The target is HPr kinase from Alphaproteobacteria.

Target sequence: MNEFQANGGSNGSHNGGAGNGADGGDGALRRELQIVNKRGLHARASAKFVMLAETFEADITVSRCGETVGGTSIMGLMMLAAAPGTSIEIAASGPQAQEAMEALSALVADRFGEGE

Starting nanobody binder, numbered sequentially rather than by an antibody scheme: QVQLQESGGGLVQAGGSLRLSCAASGTTFPIYEMGWYRQAPGKEREFVATIGSRGRINYADSVKGRFTISRDNAKNTVYLQMNSLKPEDTAVYYCAVVFIIPDADLDINIYWGQGTQVTVSS

This is the structural model for those sequences.
Amino acid sequence: MNEFQANGGSNGSHNGGAGNGADGGDGALRRELQIVNKRGLHARASAKFVMLAETFEADITVSRCGETVGGTSIMGLMMLAAAPGTSIEIAASGPQAQEAMEALSALVADRFGEGE
Amino acid sequence: QVQLQESGGGLVQAGGSLRLSCAASGTTFPIYEMGWYRQAPGKEREFVATIGSRGRINYADSVKGRFTISRDNAKNTVYLQMNSLKPEDTAVYYCAVVFIIPDADLDINIYWGQGTQVTVSS
């Protein structure tokens, strides 16, 4: 039953008028990350995420359950309420999108440096 | 002691505009993030807009293109210009500020205003 479900193949011409993140956007890297630290995306974890994201020349957004917030807002990230065992999607675009994605992925995997 | 004073709320017809202000006092430490949040009756508080110390702005999708956030660092004041208001924008609007103390464990200090009512009639 599942012969070709890629829908449109390699058509990447939908650019949203130079906008970032629209419909999985032109140039936007996307990655789903599981929250693995005991306290989830609480205030300090969110702060560490934002402080790291701001060091890159990249536009970062974070999504969960259909809600999207800016990756440079501590309060926005906290309001996603991402608990341990749930996932977030990170979208990155801009000159340092790749570096930002790798660093943010590593931070999340490292339990935001919390040891648990 | 940090104190937040919101102003600018009120009753307005749909399609109208309001400008909210929130002045922070009682500190000389730089404010890392300033923002606006809202809570409609029976709902949880939701994000509206934030602006960071380096000028990074974030908007909720529901307000993009209608609301504009700005800050005046000399006055420690954040503003929310709300245009094209809809009945769904009716809520108590809260100002919040975030301080990050860069000690060994990053102390995150968050202060909330008392809220200002915005009511948009149809």
């Amino acid at each position: 039953m599942n012969e070709f479900q890629a829908n449109g193949g390699s058509n990447g011409s939908h650019n949203g008028g130079a906008g970032n993140g629209a419909d999985g956007g032109d140039g936007a890297l996307r990655r789903e990350l599981q929250i693995v630290n005991k306290r989830g995306l609480h205030a300090r974890a969110s702060a560490k995420f934002v402080m790291l994201a701001e060091t890159f020349e990249a536009d970062i957004t974070v999504s969960r359950c259909g809600e999207t917030v800016g990756g440079t807002s501590i309060m926005g990230l906290m309001m996603l309420a991402a608990a341990p065992g749930t996932s977030i999607e990170i979208a990155a675009s801009g000159p340092q999108a790749q570096e930002a994605m790798e660093a943010l992925s590593a931070l999340v995997a490292d339990r935001f440096g919390e040891g648990e | 002691q940090v104190q937040l004073q919101e102003s600018g709320g009120g009753l307005v017809q749909a399609g109208g505009s309001l400008r909210l202000s929130c002045a922070a006092s009682g500190t000389t430490f730089p404010i890392y993030e300033m923002g606006w949040y809202r809570q409609a009756p029976g709902k949880e508080r939701e994000f509206v807009a934030t602006i960071g110390s380096r000028g990074r702005i974030n908007y909720a999708d529901s307000v993009k293109g209608r609301f504009t956030i700005s800050r005046d660092n000399a006055k420690n004041t954040v503003y929310l210009q709300m245009n094209s208001l809809k009945p769904e924008d009716t809520a108590v609007y809260y100002c919040a500020v975030v301080f990050i103390i860069p000690d060994a464990d990053l102390d995150i200090n968050i202060y909330w205003g008392q809220g200002t009512q915005v009511t948009v009639s149809s």

All structures and outcomes here are computed, and none has been measured.

What happens when the binder takes E33R, R56L and L106V? Its Glu33 hydrogen-bonds to target Ser73 and the backbone of Ile74 and Met75. Its Arg56 forms a salt bridge with target Asp59, and its Leu106 rests against target Arg44 and Lys48.

Prediction: Affinity falls sharply, and the model cannot place the mutant with confidence. Backbone NH groups suit a carboxylate, so reversing the charge at 33 is a plausible cause, though it is not tested alone.

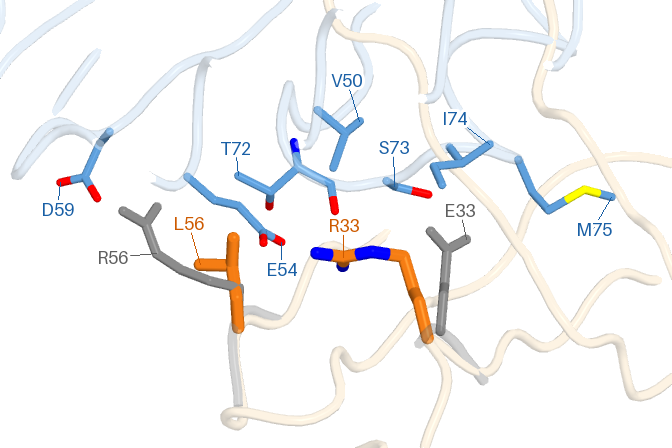
E33R and R56L overlaid on the earlier pose near target Asp59 and Ser73, with old side chains gray, new ones orange and target residues blue. Only one of the repeated predictions is pictured each time, with dashes for its possible hydrogen bonds; a bond that most other predictions lack is treated as absent in the text.

How about Y32L, E33I and I100Y? Beside Glu33 in CDR1, the binder's Tyr32 hydrogen-bonds to target Glu54, while Ile100 in CDR3 touches target Met51 and Ile74.

Prediction: This mutant is expected to bind far more weakly, and no reliable pose emerges. Isoleucine's side chain cannot accept the hydrogen bonds that Glu33 does, which may contribute.

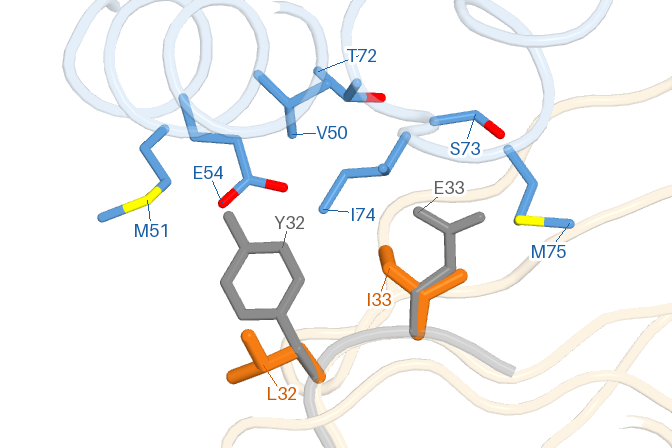
E33I and Y32L overlaid on the earlier pose near target Glu54, Ser73 and Ile74.

What do E33Q, R56Y and I110W do? Alongside the polar contacts of Glu33 and Arg56, this changes the binder's Ile110, which lies against target Met75 and Met78.

Prediction: Computed affinity is lower. The binder shifts, and Gln33 bonds to the backbone of target Thr72 in place of glutamate's partners. Tyr56 reaches the backbone of target Glu54 and Trp110 adds target Phe4, but these gains apparently do not cover the losses.

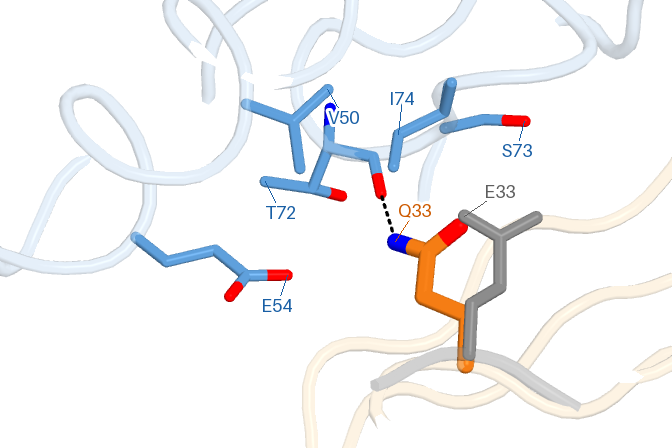
E33Q near target Thr72, Ser73 and Ile74, with the old binder overlaid on the new pose.

What comes of R56S and I100V? In CDR2, Arg56 reaches target Ala58, Asp59 and Thr72, while the binder's Ile100 meets target Met51 and Ile74.

Prediction: Modelled affinity rises, and this mutant replaces the starting design as the incumbent. Ser56 hydrogen-bonds to target Glu54 and stays against Thr72, whereas Val100 only grazes target Ile74. A short hydroxyl side chain may serve better here than a long, flexible arginine.

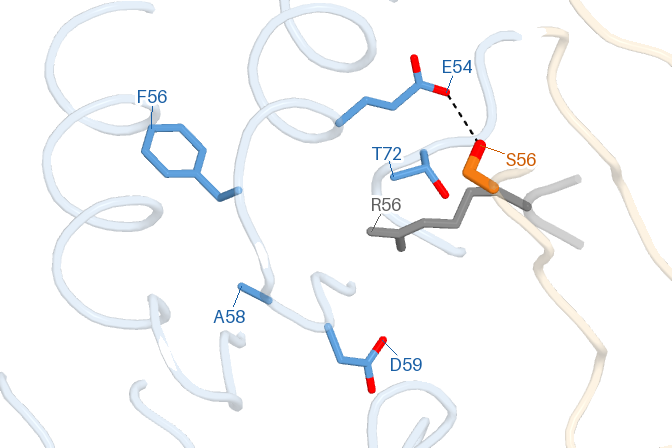
R56S among target Glu54, Ala58, Asp59 and Thr72.

How does the incumbent respond to Y32L, T50H and D105Y? Its Tyr32 bonds to target Glu54, its Thr50 touches target Ser73, and its Asp105 lies against target Arg44.

Prediction: The mutant is predicted to bind much more weakly. In a shifted pose, Leu32 keeps only target Ile74, His50 meets target Thr72 and Ser73, and Tyr105 bonds to target Arg44 through its backbone. Histidine may be too bulky at 50, and removing an acid near an arginine could also cost something.

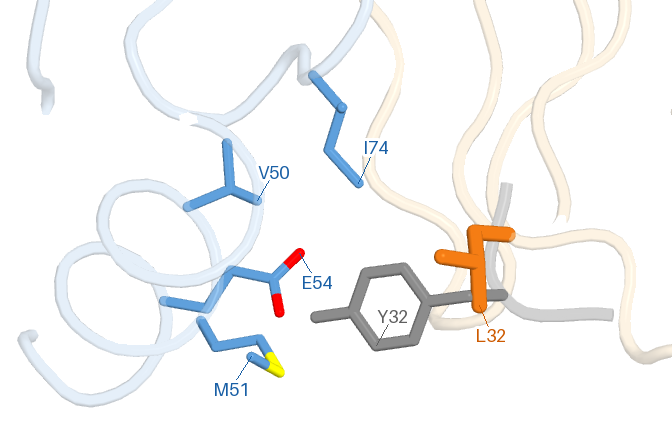
Y32L beside target Met51, Glu54 and Ile74.

What if the substitutions are E33D, S56A and I110G? Glu33 holds the target's Ser73 to Met75 stretch, Ser56 bonds to target Glu54, and Ile110 covers target Met75 and Met78.

Prediction: Expected affinity falls steeply, with no dependable pose. Each substitution trims a contacting side chain, so the blame cannot be assigned to one.

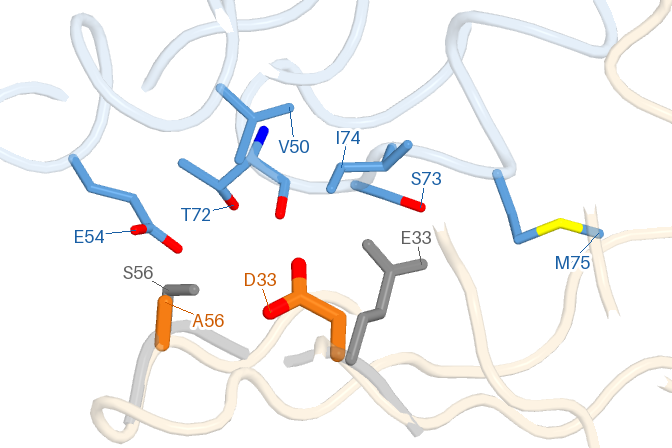
E33D and S56A overlaid on the earlier pose near target Glu54, Thr72 and Ser73.

Where do T50Q, V98F and L106T lead? The binder's Thr50 touches target Ser73, its Val98 meets target Ile74 and Met75, and its Leu106 lies along target Arg44 and Lys48.

Prediction: Computed affinity is much lower. Gln50 bonds to target Ser73 and Phe98 keeps valine's partners, but Thr106 hardly reaches target Arg44. The binder moves and its Tyr32 loses target Glu54, suggesting that the larger side chains fit only by disturbing their neighbours.

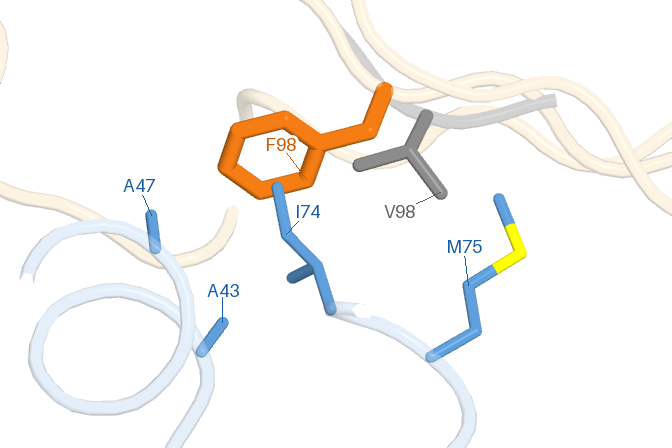
V98F near target Ala43, Ala47, Ile74 and Met75.

What is the effect of Y32R, D105N and L106R? Tyr32 contacts target Met51, Glu54 and Ile74, and both CDR3 residues touch target Arg44.

Prediction: Modelled affinity falls. The pose shifts, Arg32 forms a salt bridge with target Glu54, and the binder's Ser56 loses its bond to that residue. Asn105 only brushes target Arg44, and Arg106 turns to target Met51. Making this loop more positive probably suits a basic patch poorly.

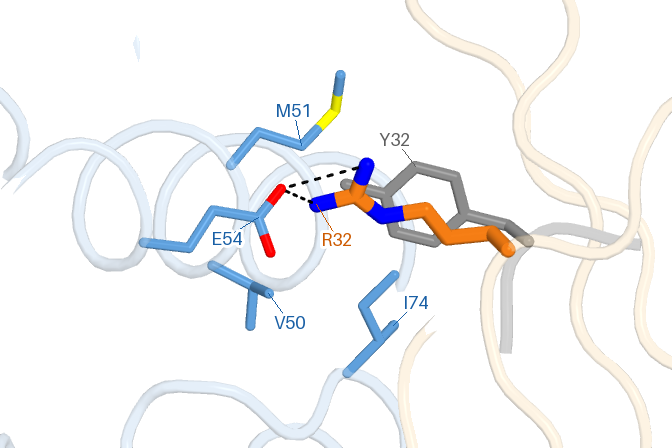
Y32R beside target Met51, Glu54 and Ile74.

What about G52T, S53L and D103G? None of these binder residues, in CDR2 and CDR3, has a steady contact with the target.

Prediction: The mutant is predicted to bind more tightly and becomes the incumbent. Thr52 hydrogen-bonds to target Glu54, while Leu53 and Gly103 still make no lasting contact. The binder's Asn58 gains a bond to the backbone of target Thr72, and its Asp105 a salt bridge with target Arg44. The new hydroxyl is the most direct explanation, though changes in loop shape may matter too.

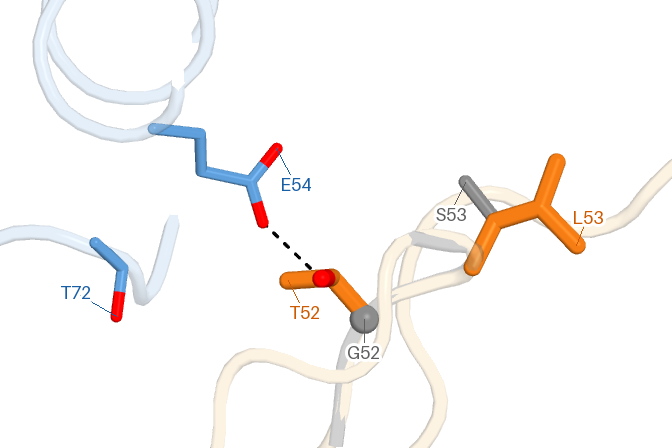
G52T and S53L near target Glu54 and Thr72.

How do Y32M, T52V and R54V fare? The binder's Tyr32 and Thr52 both hydrogen-bond to target Glu54, and its Arg54 leans on the same residue.

Prediction: Expected affinity falls a long way. The pose changes, Met32 has no steady partner, and both valines merely skim target Glu54. Surrounding a carboxylate with nonpolar groups probably leaves it poorly satisfied.

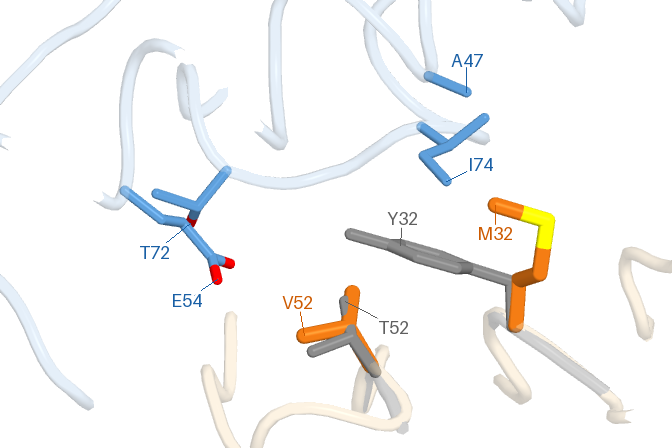
Y32M and T52V near target Glu54, Thr72 and Ile74, with the old binder overlaid on the new pose.

What follows from E33Q, S56Y and I108S? Glu33 bonds to the target's Ser73 stretch, Ser56 bonds to target Glu54, and Ile108 lies against target Ala43, Arg44 and Ala47.

Prediction: Computed affinity is far lower, and the binder's placement is uncertain. Glutamine at 33 and tyrosine at 56 have now appeared together in another losing mutant, and serine at 108 also removes nonpolar surface.

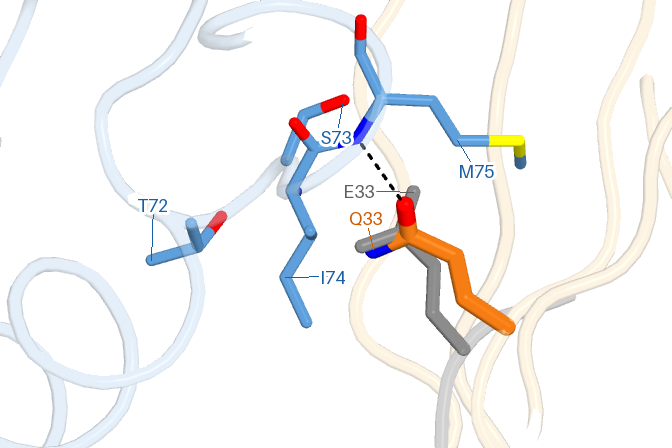
E33Q beside target Ser73, Ile74 and Met75.

What happens with E33D and L106E? Glu33 bonds to target Ser73 and the adjoining backbone, and Leu106 contacts target Arg44.

Prediction: The mutant is expected to bind much more weakly, with no trustworthy pose. Aspartate keeps the charge at 33 but may be too short to reach, although Glu106 could share responsibility.

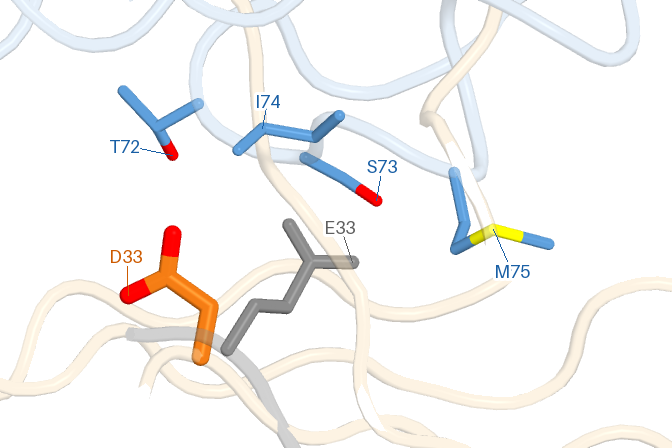
E33D overlaid on the earlier pose near target Ser73, Ile74 and Met75.

How does the binder take Y32L, V100I and L106D? Its Tyr32 touches target Met51 and Ile74 and bonds to Glu54, its Val100 meets target Met51, and its Leu106 rests on target Arg44.

Prediction: Modelled affinity rises, giving a new incumbent. In a shifted pose, Asp106 forms a salt bridge with target Arg44, and Ile100 settles against target Ala43 and Arg44. Leu32 gives up the hydrogen bond but keeps target Met51 and Ile74. Since Y32L also appears in losing mutants, its value probably depends on its companions, perhaps the new charge pair.

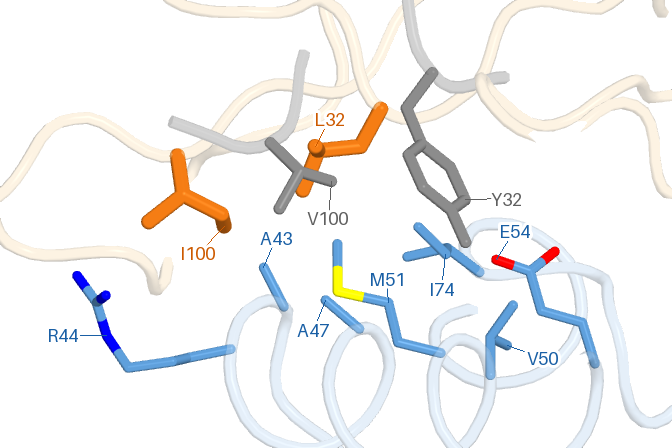
Y32L and V100I near target Ala43, Arg44, Met51 and Ile74.

What do S56G and D107S change? Ser56 bonds to target Glu54 and touches Thr72, while the binder's Asp107 now forms a salt bridge with target Arg39.

Prediction: Computed affinity is lower. Gly56 scarcely meets target Glu54, and Ser107 has no steady contact. Either lost polar interaction could account for the decline.

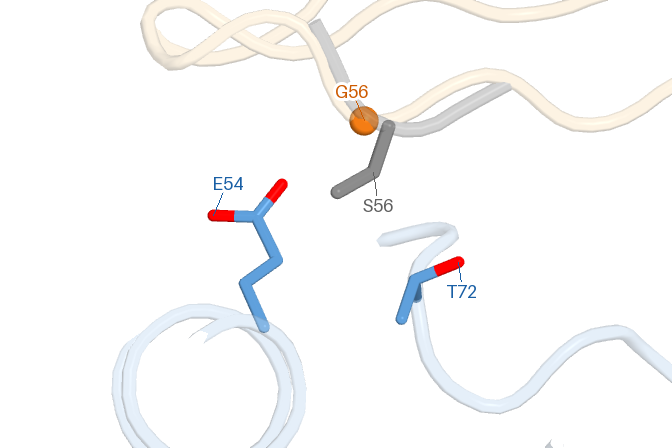
S56G near target Glu54 and Thr72.

What about L32A with T50I? Leu32 sits against target Met51 and Ile74, and Thr50 now hydrogen-bonds to target Ser73.

Prediction: Expected affinity falls heavily. Ala32 only grazes target Ile74, and Ile50 touches target Ser73 without a hydroxyl to bond with it. The binder moves and its Asn58 loses the backbone of target Thr72, so both packing and polar contacts seem to suffer.

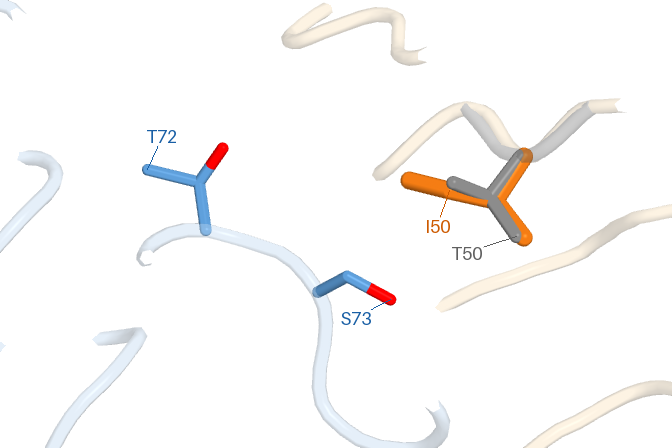
T50I beside target Thr72 and Ser73, with the old binder overlaid on the new pose.

Where do T50S, I101P and D105T leave the binder? Its Thr50 bonds to target Ser73, its Ile101 brushes target Arg44, and its Asp105 pairs with target Arg39.

Prediction: This mutant is predicted to bind far more weakly. Ser50 keeps a hydroxyl yet loses the bond, hinting that threonine's methyl helps orient it. Thr105 trades the salt bridge for a backbone hydrogen bond, and Pro101, still in faint contact, may constrain the loop.

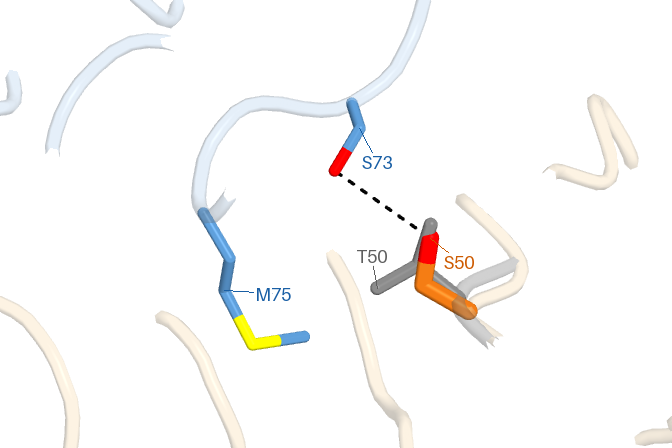
T50S near target Ser73 and Met75.

What results from N58Y and I110L? Asn58 hydrogen-bonds to target Thr72, including its backbone, and Ile110 nestles against target Met75, Met78 and Met79.

Prediction: Modelled affinity is much lower. Tyr58 still bonds to target Thr72 but loses its backbone, and Leu110 keeps only target Met75. The pose shifts and the binder's Thr50 and Thr52 lose their hydrogen bonds, suggesting that shape matters even when the chemistry is similar.

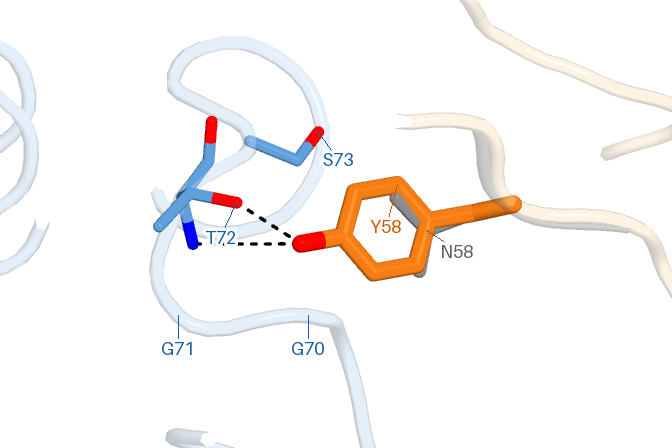
N58Y beside target Gly70, Thr72 and Ser73, with the old binder overlaid on the new pose.

How do E33G, T52Q and S56A play out? Glu33 grips the target's Ser73 to Met75 stretch, and Thr52 and Ser56 both bond to target Glu54.

Prediction: Computed affinity falls sharply. Gly33 barely reaches target Met75, Gln52 moves to target Ile74, and Ala56 touches target Glu54 without bonding. Losing hydrogen bonds at both sites is the likely cause.

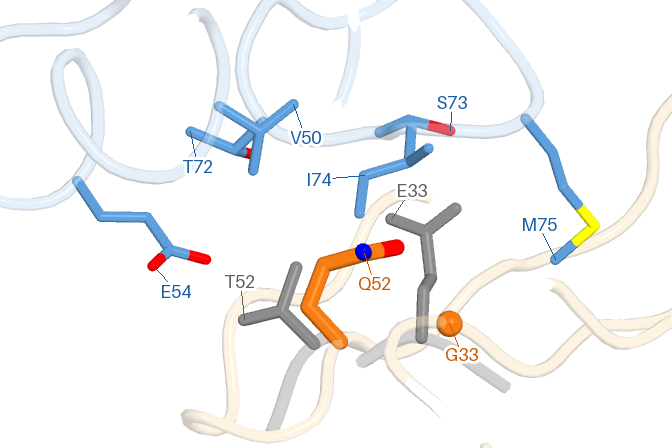
E33G and T52Q near target Glu54, Ser73, Ile74 and Met75.

The best design overall is the incumbent carrying Y32L, G52T, S53L, R56S, D103G and L106D, with position 100 back at isoleucine. It has a confidently modelled interface and is predicted to bind far more tightly than the starting nanobody.

Final sequence: QVQLQESGGGLVQAGGSLRLSCAASGTTFPILEMGWYRQAPGKEREFVATITLRGSINYADSVKGRFTISRDNAKNTVYLQMNSLKPEDTAVYYCAVVFIIPGADDDINIYWGQGTQVTVSS

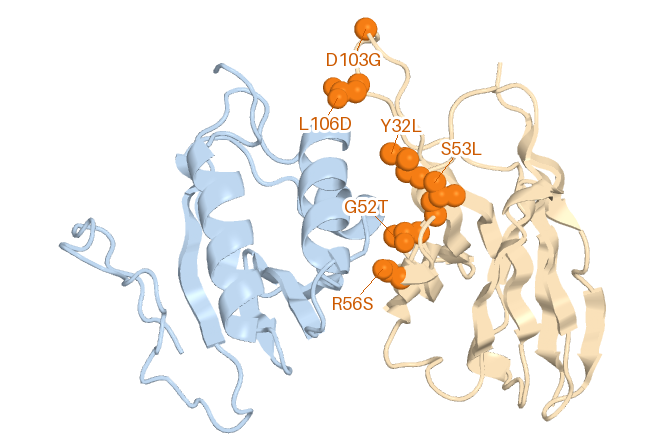
The final complex, with the target pale blue, the binder pale orange and side chains that differ from the start as orange spheres.

The predictions favor a binder that meets the target's Thr72 to Met75 stretch with precisely sized polar groups: glutamate at 33, threonine at 50 and asparagine at 58. Every mutant that changes one of these does worse, though always alongside other substitutions. Target Glu54 appears to want small hydroxyl donors, supplied by the binder's Thr52 and Ser56, and target Arg39 and Arg44 suit aspartates at binder positions 105 to 107.

Nonpolar packing completes the modelled interface. The binder's Leu32 covers target Met51 and Ile74, its Ile100 meets target Ala43 and Arg44, and its Tyr37, Ala96, Val98, Ile110 and Trp112 share target Met75, Met78 and Met79. The predictions argue against replacing Glu33 even with a close relative, adding bulk beside target Ser73, stripping the hydroxyls at 52 and 56, or removing the CDR3 acids that face the target's arginines.